# Tuning an antibody Fv against a bacterial DUF5675 domain-containing protein

Target, a DUF5675 domain-containing protein: MTVHDFPRETLTLKRIRSGDDGVFGHLFRSKEQLGVTCEDPWNDNRRGKSCIPTGRYLCVPHSGTKYKGVWEVNGVPGRSAILIHAGYTIDDTQGCILVGQTFGYLSEKPAVLNSRLTLAKLKKLLPDQFILGIQDATNLKPSKE

Starting Fv: VH: DVQLQESGPSLVKPSQTLSLTCSVTGDSIIREAWSWIRKFPGNRLEYMGFVLGFGDSYYNPSLKSRISITRDTSKNQYYLDLNSVTTEDTATYYCANGNFDYWGQGTLVTVSA VL: DIVLTQSPATLSVTPGNSVSLSCRASQSVDDDLHWYQQKSHESPRLLIKYSTTLESGIPSRFSGSGSGTDFTLSINSVETEDFGMYFCQQSASTNFTFGGGTKLEIK

This is the structural model for those sequences.
Amino acid sequence: MTVHDFPRETLTLKRIRSGDDGVFGHLFRSKEQLGVTCEDPWNDNRRGKSCIPTGRYLCVPHSGTKYKGVWEVNGVPGRSAILIHAGYTIDDTQGCILVGQTFGYLSEKPAVLNSRLTLAKLKKLLPDQFILGIQDATNLKPSKE
Amino acid sequence: DVQLQESGPSLVKPSQTLSLTCSVTGDSIIREAWSWIRKFPGNRLEYMGFVLGFGDSYYNPSLKSRISITRDTSKNQYYLDLNSVTTEDTATYYCANGNFDYWGQGTLVTVSA
Amino acid sequence: DIVLTQSPATLSVTPGNSVSLSCRASQSVDDDLHWYQQKSHESPRLLIKYSTTLESGIPSRFSGSGSGTDFTLSINSVETEDFGMYFCQQSASTNFTFGGGTKLEIK
């Protein structure tokens, strides 16, 4: 038995669109798309206001009281309590990663939809710990529309 | 308890590469980000950058053309390479975690002809 | 880069008196401002995180205040072990920066 078990699963979050109403991406395991994501706009990693920097992070189960059955993204410099959790638009997060099944709109705001169902699906598919690789794919710059 | 220890040469000639090692004990380096900071003569501190436990790095823009911060998870170590040094790179170099809760003791590196 | 300007550069104090150290940011850093002490031949030591939160194990005579651009570290009844350098640091941007420091010395 090793002193530390290395995570064997890696997810990729590819950010494909960036705008004032959010940063939107695709969530993959290898080549399989597991869902879509919504994050706050990039604001220089500012706590409570920005999505986190690109890179590979350890994700572990979160043990807080407000959000149950979610993952925490570890090791973000200058940040804490960065969660992968349910929600629809940037109004539902202060720097966390929201997951959903498809992109859409709520009250004319860009959104991810079916977020709670998607989180439940991910809890079923994924181990307690995994690597999350966050990539900037906005150089393809799909229209915000 | 997490502990950090810098090691490497104390004297480097101009134009060479300054290479330092930080050894981390008490936890696995995959759990956090790991930083290098330097303190110049005159007490000015400069953040140099970090490496994530899985290898991604961020560098201070003023150093970006000549800095590399890397790690080796099997040795539980991370590294600083600073290329093309000048006498202006003479400083005490510290390793620290990403939120600066833990610091090494620092190592003075003198760049001199 | 966010510039942090500390004042005064040097502060002479008789033990037992209280002092305040200033850090000013070139733009708002919200409460993402931290304070460190560095004694001679030692590493920096975190005192205050997020402007006001005392780090575990730090004496209660240290306190921090401020938000936005103006921040203060206060030391109530300075003790002889408090002499040394004090630095502020911001984490409101990816490129963390430090202030130029205040040297606290015996009068």

The site combined strand residues, including G55 to L58, with loops around D44 to R47 and G75 to R79 of the target. VH lay against the strand and target P77, while VL met target D44 and offered aspartates to target R46 and R47.

All structures and binding outcomes here came from computation, not measurement. Numbering runs sequentially along each chain rather than by an antibody scheme. Binder residues are labelled VH or VL, and unlabelled residues belong to the target.

## Step 1: VL V29I

VL V29I, in CDR-L1, left predicted affinity about the same. Valine had only grazed target R46, and isoleucine did likewise, so the extra methyl group apparently found nothing useful to do. The starting design remained the running best.

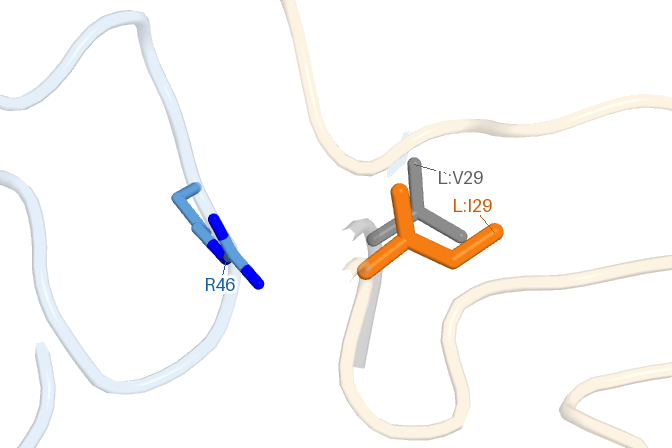
VL V29I beside target R46, with the old side chain in gray, the new one in orange and the target in blue. The close-ups each come from a single predicted structure, whose polar contacts are dashed; the description keeps to bonds found in a majority of the models.

## Step 2: VL A92L

VL A92L, in CDR-L3, was predicted to diminish binding sharply and was dropped. Leucine rested against target R46 but lacked alanine's backbone hydrogen bond to it. Backbone bonds from VL S28 to R46 and from VL T94 to D44 also disappeared, although VL T94 gained contact with N45. The added bulk probably disturbed this polar network.

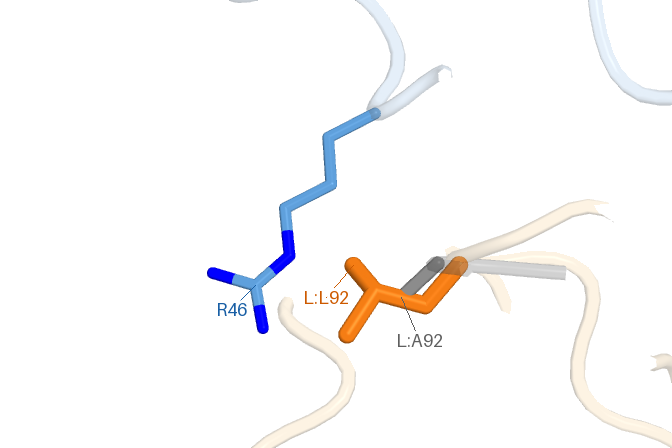
VL A92L beside target R46.

## Step 3: VH A33H

With VH A33H, in CDR-H1, predicted affinity was much lower, so alanine stayed. Histidine kept the contact with target P77, touched G75 and hydrogen-bonded to its backbone. However, VH N99 lost its bond to G78, and VL S93 and VL T94 each lost one to D44. Accommodating the ring seemingly cost more elsewhere than it earned locally.

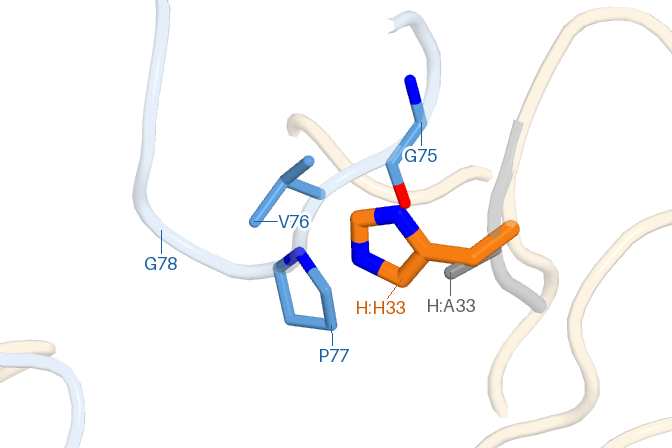
VH A33H with target G75, V76, P77 and G78.

## Step 4: VH L52Y

VH L52Y, in CDR-H2, was expected to give a far weaker binder and was discarded. Leucine had nestled against target G55 and Y57. The variant could not be placed reliably on the target, so crowding by the larger ring was only a possible explanation.

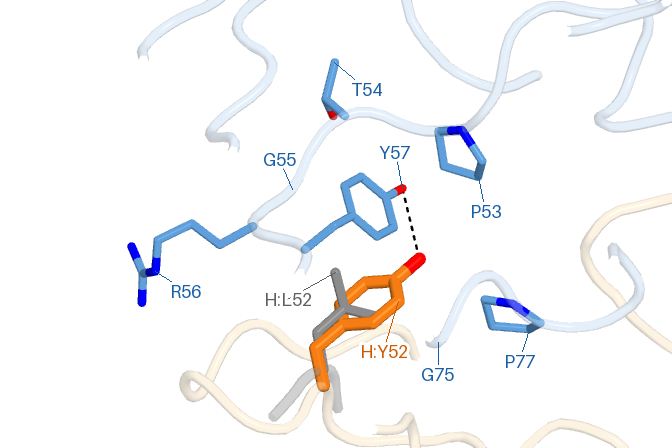
VH L52Y near target G55, Y57 and P77.

## Step 5: VH L52W

VH L52W was predicted to be very harmful, and leucine was retained. Again no dependable binding arrangement emerged. Together, the aromatic swaps suggested that the space beside target G55 and Y57 suited a branched aliphatic group better than a broad, rigid ring.

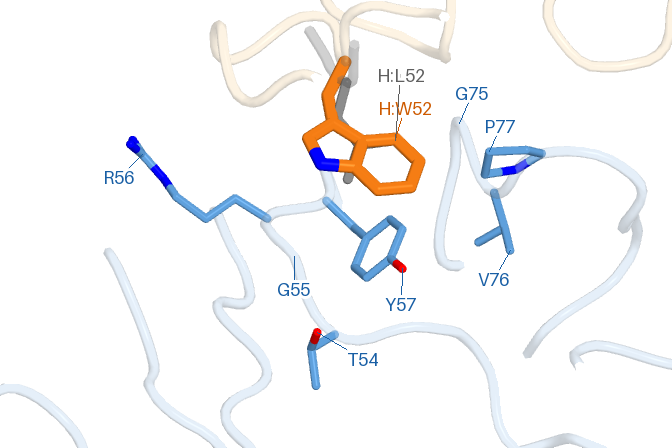
VH L52W near target G55, Y57 and P77.

## Step 6: VH F50I

VH F50I, in CDR-H2, was predicted to boost binding and became the running best. Isoleucine touched target P77, as phenylalanine had. Around it, VH L52 gained contact with P77, VH S28 with M1 and VL T94 with W42. Meanwhile VH A33 left P77, and VL S93 and VL T94 each gave up a hydrogen bond to D44. The smaller side chain may have let the surfaces settle together more comfortably.

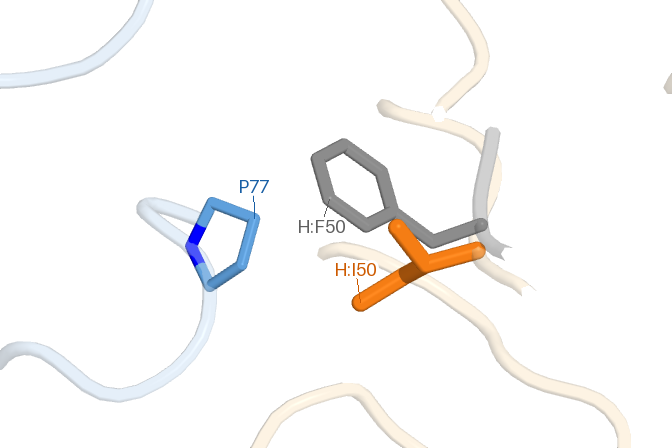
VH F50I beside target P77.

## Step 7: VH A33K

The modelled interaction got much weaker with VH A33K, which was not kept. Alanine now only brushed target G75, and the lysine variant yielded no trustworthy placement. Like the histidine result, this suggested little room for a large polar side chain here.

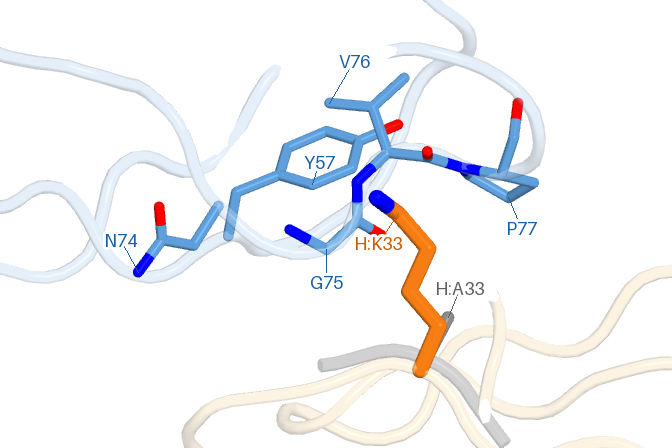
VH A33K laid onto the earlier design's pose, near target Y57, G75 and P77.

## Step 8: VH R31Y

VH R31Y, in CDR-H1, gave far lower predicted affinity and was set aside. Arginine had skimmed several target residues, including L58, V60 and N74. Tyrosine settled against L58, but VH S28 lost contact with M1 and VL A92 lost its backbone bond to R46. The new hydrophobic contact apparently could not offset these changes.

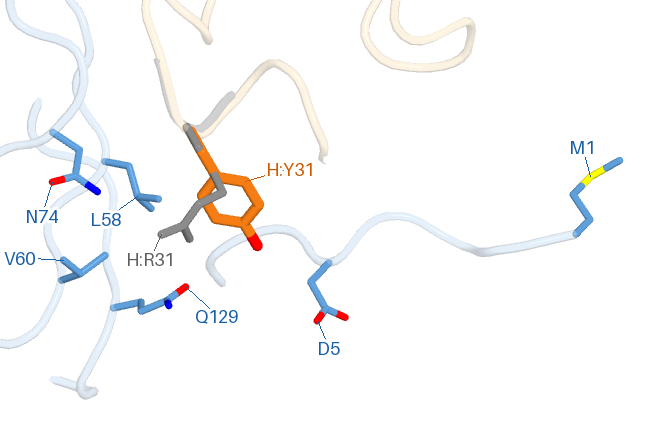
VH R31Y near target M1, L58, V60 and N74.

## Step 9: VL S28Y + VL S93R

The pair VL S28Y + VL S93R was predicted to diminish binding, and neither swap was kept. In CDR-L1, tyrosine lacked serine's backbone bond to target R46. In CDR-L3, arginine formed a salt bridge with D44, which serine had scarcely reached, but also brought positive charge against R46. VL A92 lost its bond to R46 too. Repulsion and lost bonds could both have contributed, and the swaps were not tested separately.

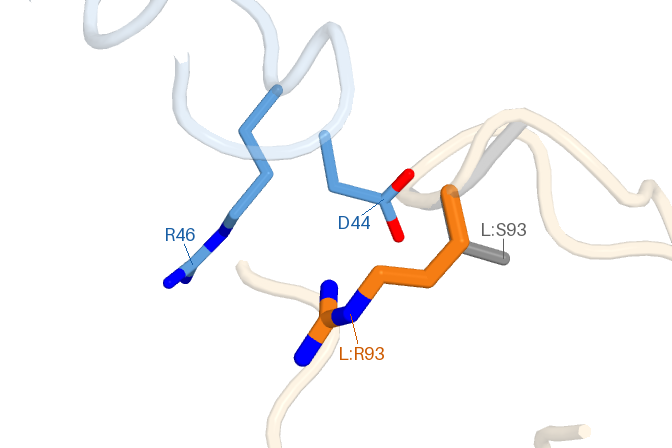
VL S93R with target D44 and R46.

## Step 10: VL T94I

With VL T94I, in CDR-L3, the modelled interaction got stronger, and the swap joined the running best. Threonine had touched target W42 and D44, hydrogen-bonding to the latter. Isoleucine instead lay against N45 and P53 while its backbone bonded to that of D44, and VL S93 regained its bond to D44. Nonpolar contact with proline, supported by these bonds, plausibly outweighed the lost hydroxyl.

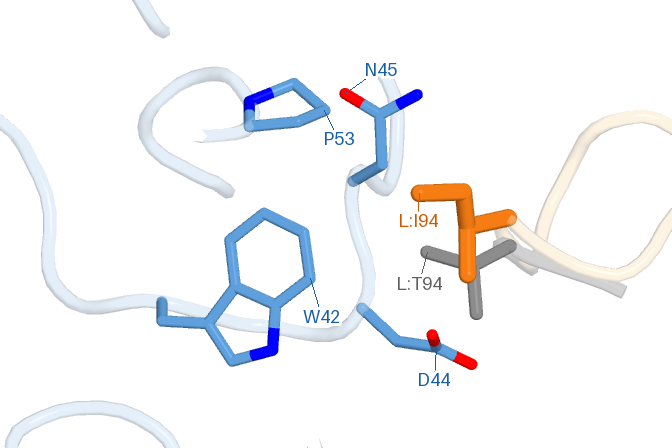
VL T94I with target W42, D44, N45 and P53.

## Step 11: VH E32N + VL D32G

VH E32N + VL D32G was predicted to be helpful, and both swaps were carried forward. In CDR-H1, asparagine only grazed target G75, as glutamate had. In CDR-L1, glycine gave up a salt bridge to R47 and made no lasting contact. Elsewhere, VH A33 met G75, while VH G98 and VH N99 gained hydrogen bonds to the backbone of G78 and R79, respectively. The benefit seemed indirect and could not be assigned to either swap alone.

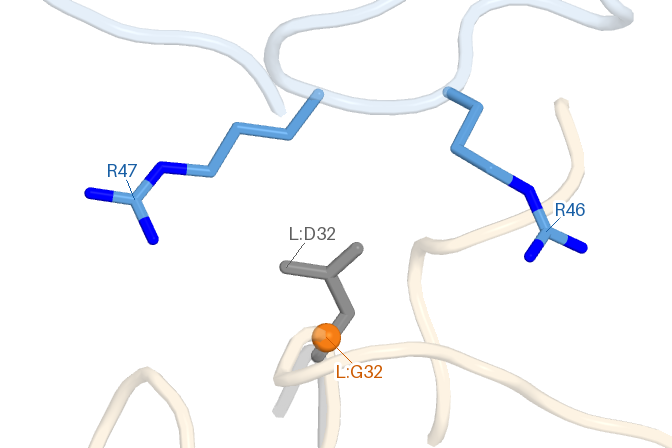
VL D32G near target R46 and R47.

## Step 12: VH G55V + VH D56E

Predicted affinity was far lower after VH G55V + VH D56E, so this CDR-H2 pair was rejected. Valine, like glycine, hardly reached target R56. Glutamate touched T54 and G55 but lacked aspartate's salt bridge and hydrogen bond to R56. VH F54 lost its backbone bond to R56 and its contact with L58, and VL I94 left P53. Either the longer acid or the loss of a flexible glycine could have distorted the loop.

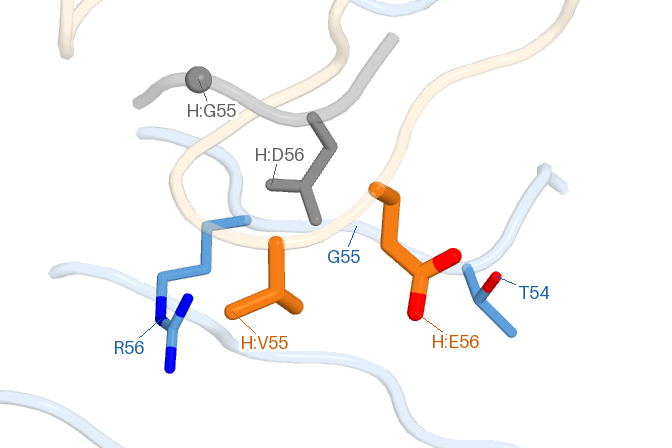
VH G55V + VH D56E with target T54, G55 and R56.

## Step 13: VH D56F

VH D56F was expected to make a much weaker binder, and aspartate stayed. Phenylalanine preserved contact with target G55 but could neither pair with the charge of R56 nor hydrogen-bond to its backbone. This single swap supported the inference that those polar interactions, also missing with glutamate, mattered.

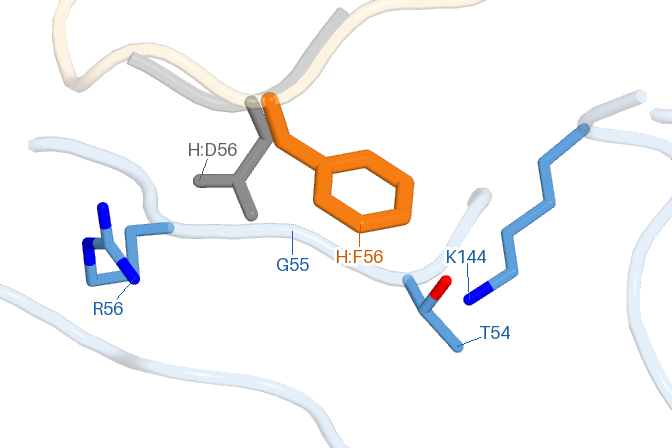
VH D56F near target T54, G55 and R56.

## Step 14: VH G98F + VL V29W

VH G98F + VL V29W was predicted to be strongly harmful and was not adopted. In CDR-H3, phenylalanine covered target G75 to P77 but lost glycine's backbone bond to G78. VH N99 lost packing against G78 and its bond to R79, and VH A33 left G75, although VL I94 reached P77. Tryptophan, like valine, merely brushed R46. Disruption of CDR-H3 was a plausible cause, but a cost from tryptophan could not be excluded.

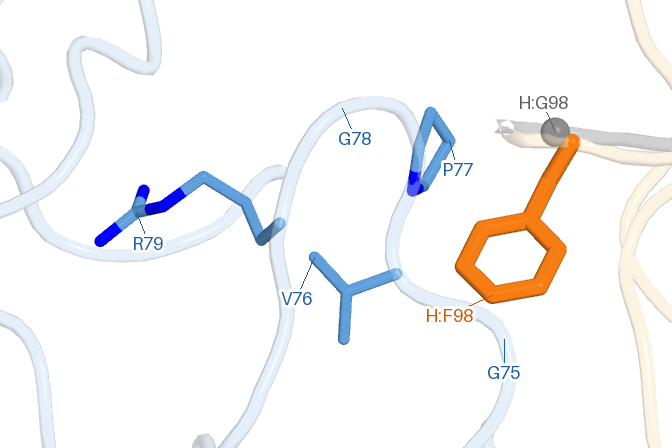
VH G98F beside target G75 to R79.

## The final design

The overall best came from step 11 and carried VH E32N + VH F50I + VL D32G + VL T94I. Its predicted affinity was far higher than that of the starting Fv, and its interface was modelled with confidence.

Final Fv: VH: DVQLQESGPSLVKPSQTLSLTCSVTGDSIIRNAWSWIRKFPGNRLEYMGIVLGFGDSYYNPSLKSRISITRDTSKNQYYLDLNSVTTEDTATYYCANGNFDYWGQGTLVTVSA VL: DIVLTQSPATLSVTPGNSVSLSCRASQSVDDGLHWYQQKSHESPRLLIKYSTTLESGIPSRFSGSGSGTDFTLSINSVETEDFGMYFCQQSASINFTFGGGTKLEIK

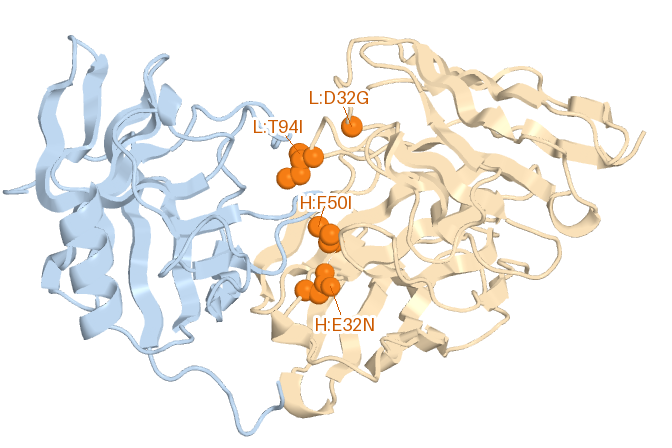
The final complex, with the target in pale blue, the binder in pale orange and side chains changed from the start as orange spheres.

## What this target wants from a binder

Along the target strand, the predictions favored a short acid at VH 56 to engage R56, and leucine at VH 52 against Y57 and P77. Beside them, VH F54 covered a patch including F6, L58 and I131, and VH Y58 met P53 and T54, although neither aromatic residue was varied.

Around target P77, they favored compact residues: isoleucine at VH 50, alanine at VH 33 and probably glycine at VH 98, with VH N99 bonding to the target backbone.

At the D44 to R47 loop, they favored alanine at VL 92 and nonpolar isoleucine at VL 94, with serines at VL 28 and VL 93 supplying hydrogen bonds. VL D30 and VL D31 kept salt bridges to R46 and R47, whereas the acid at VL 32 was dispensable, at least alongside VH E32N.

The predictions disfavored bulkier residues at VH 33, VH 52 and VL 92, tyrosine at VH 31, loss of the VH 56 aspartate and possibly positive charge near R46. Added bulk that gained local contact at the expense of backbone hydrogen bonds repeatedly came with lower predicted affinity.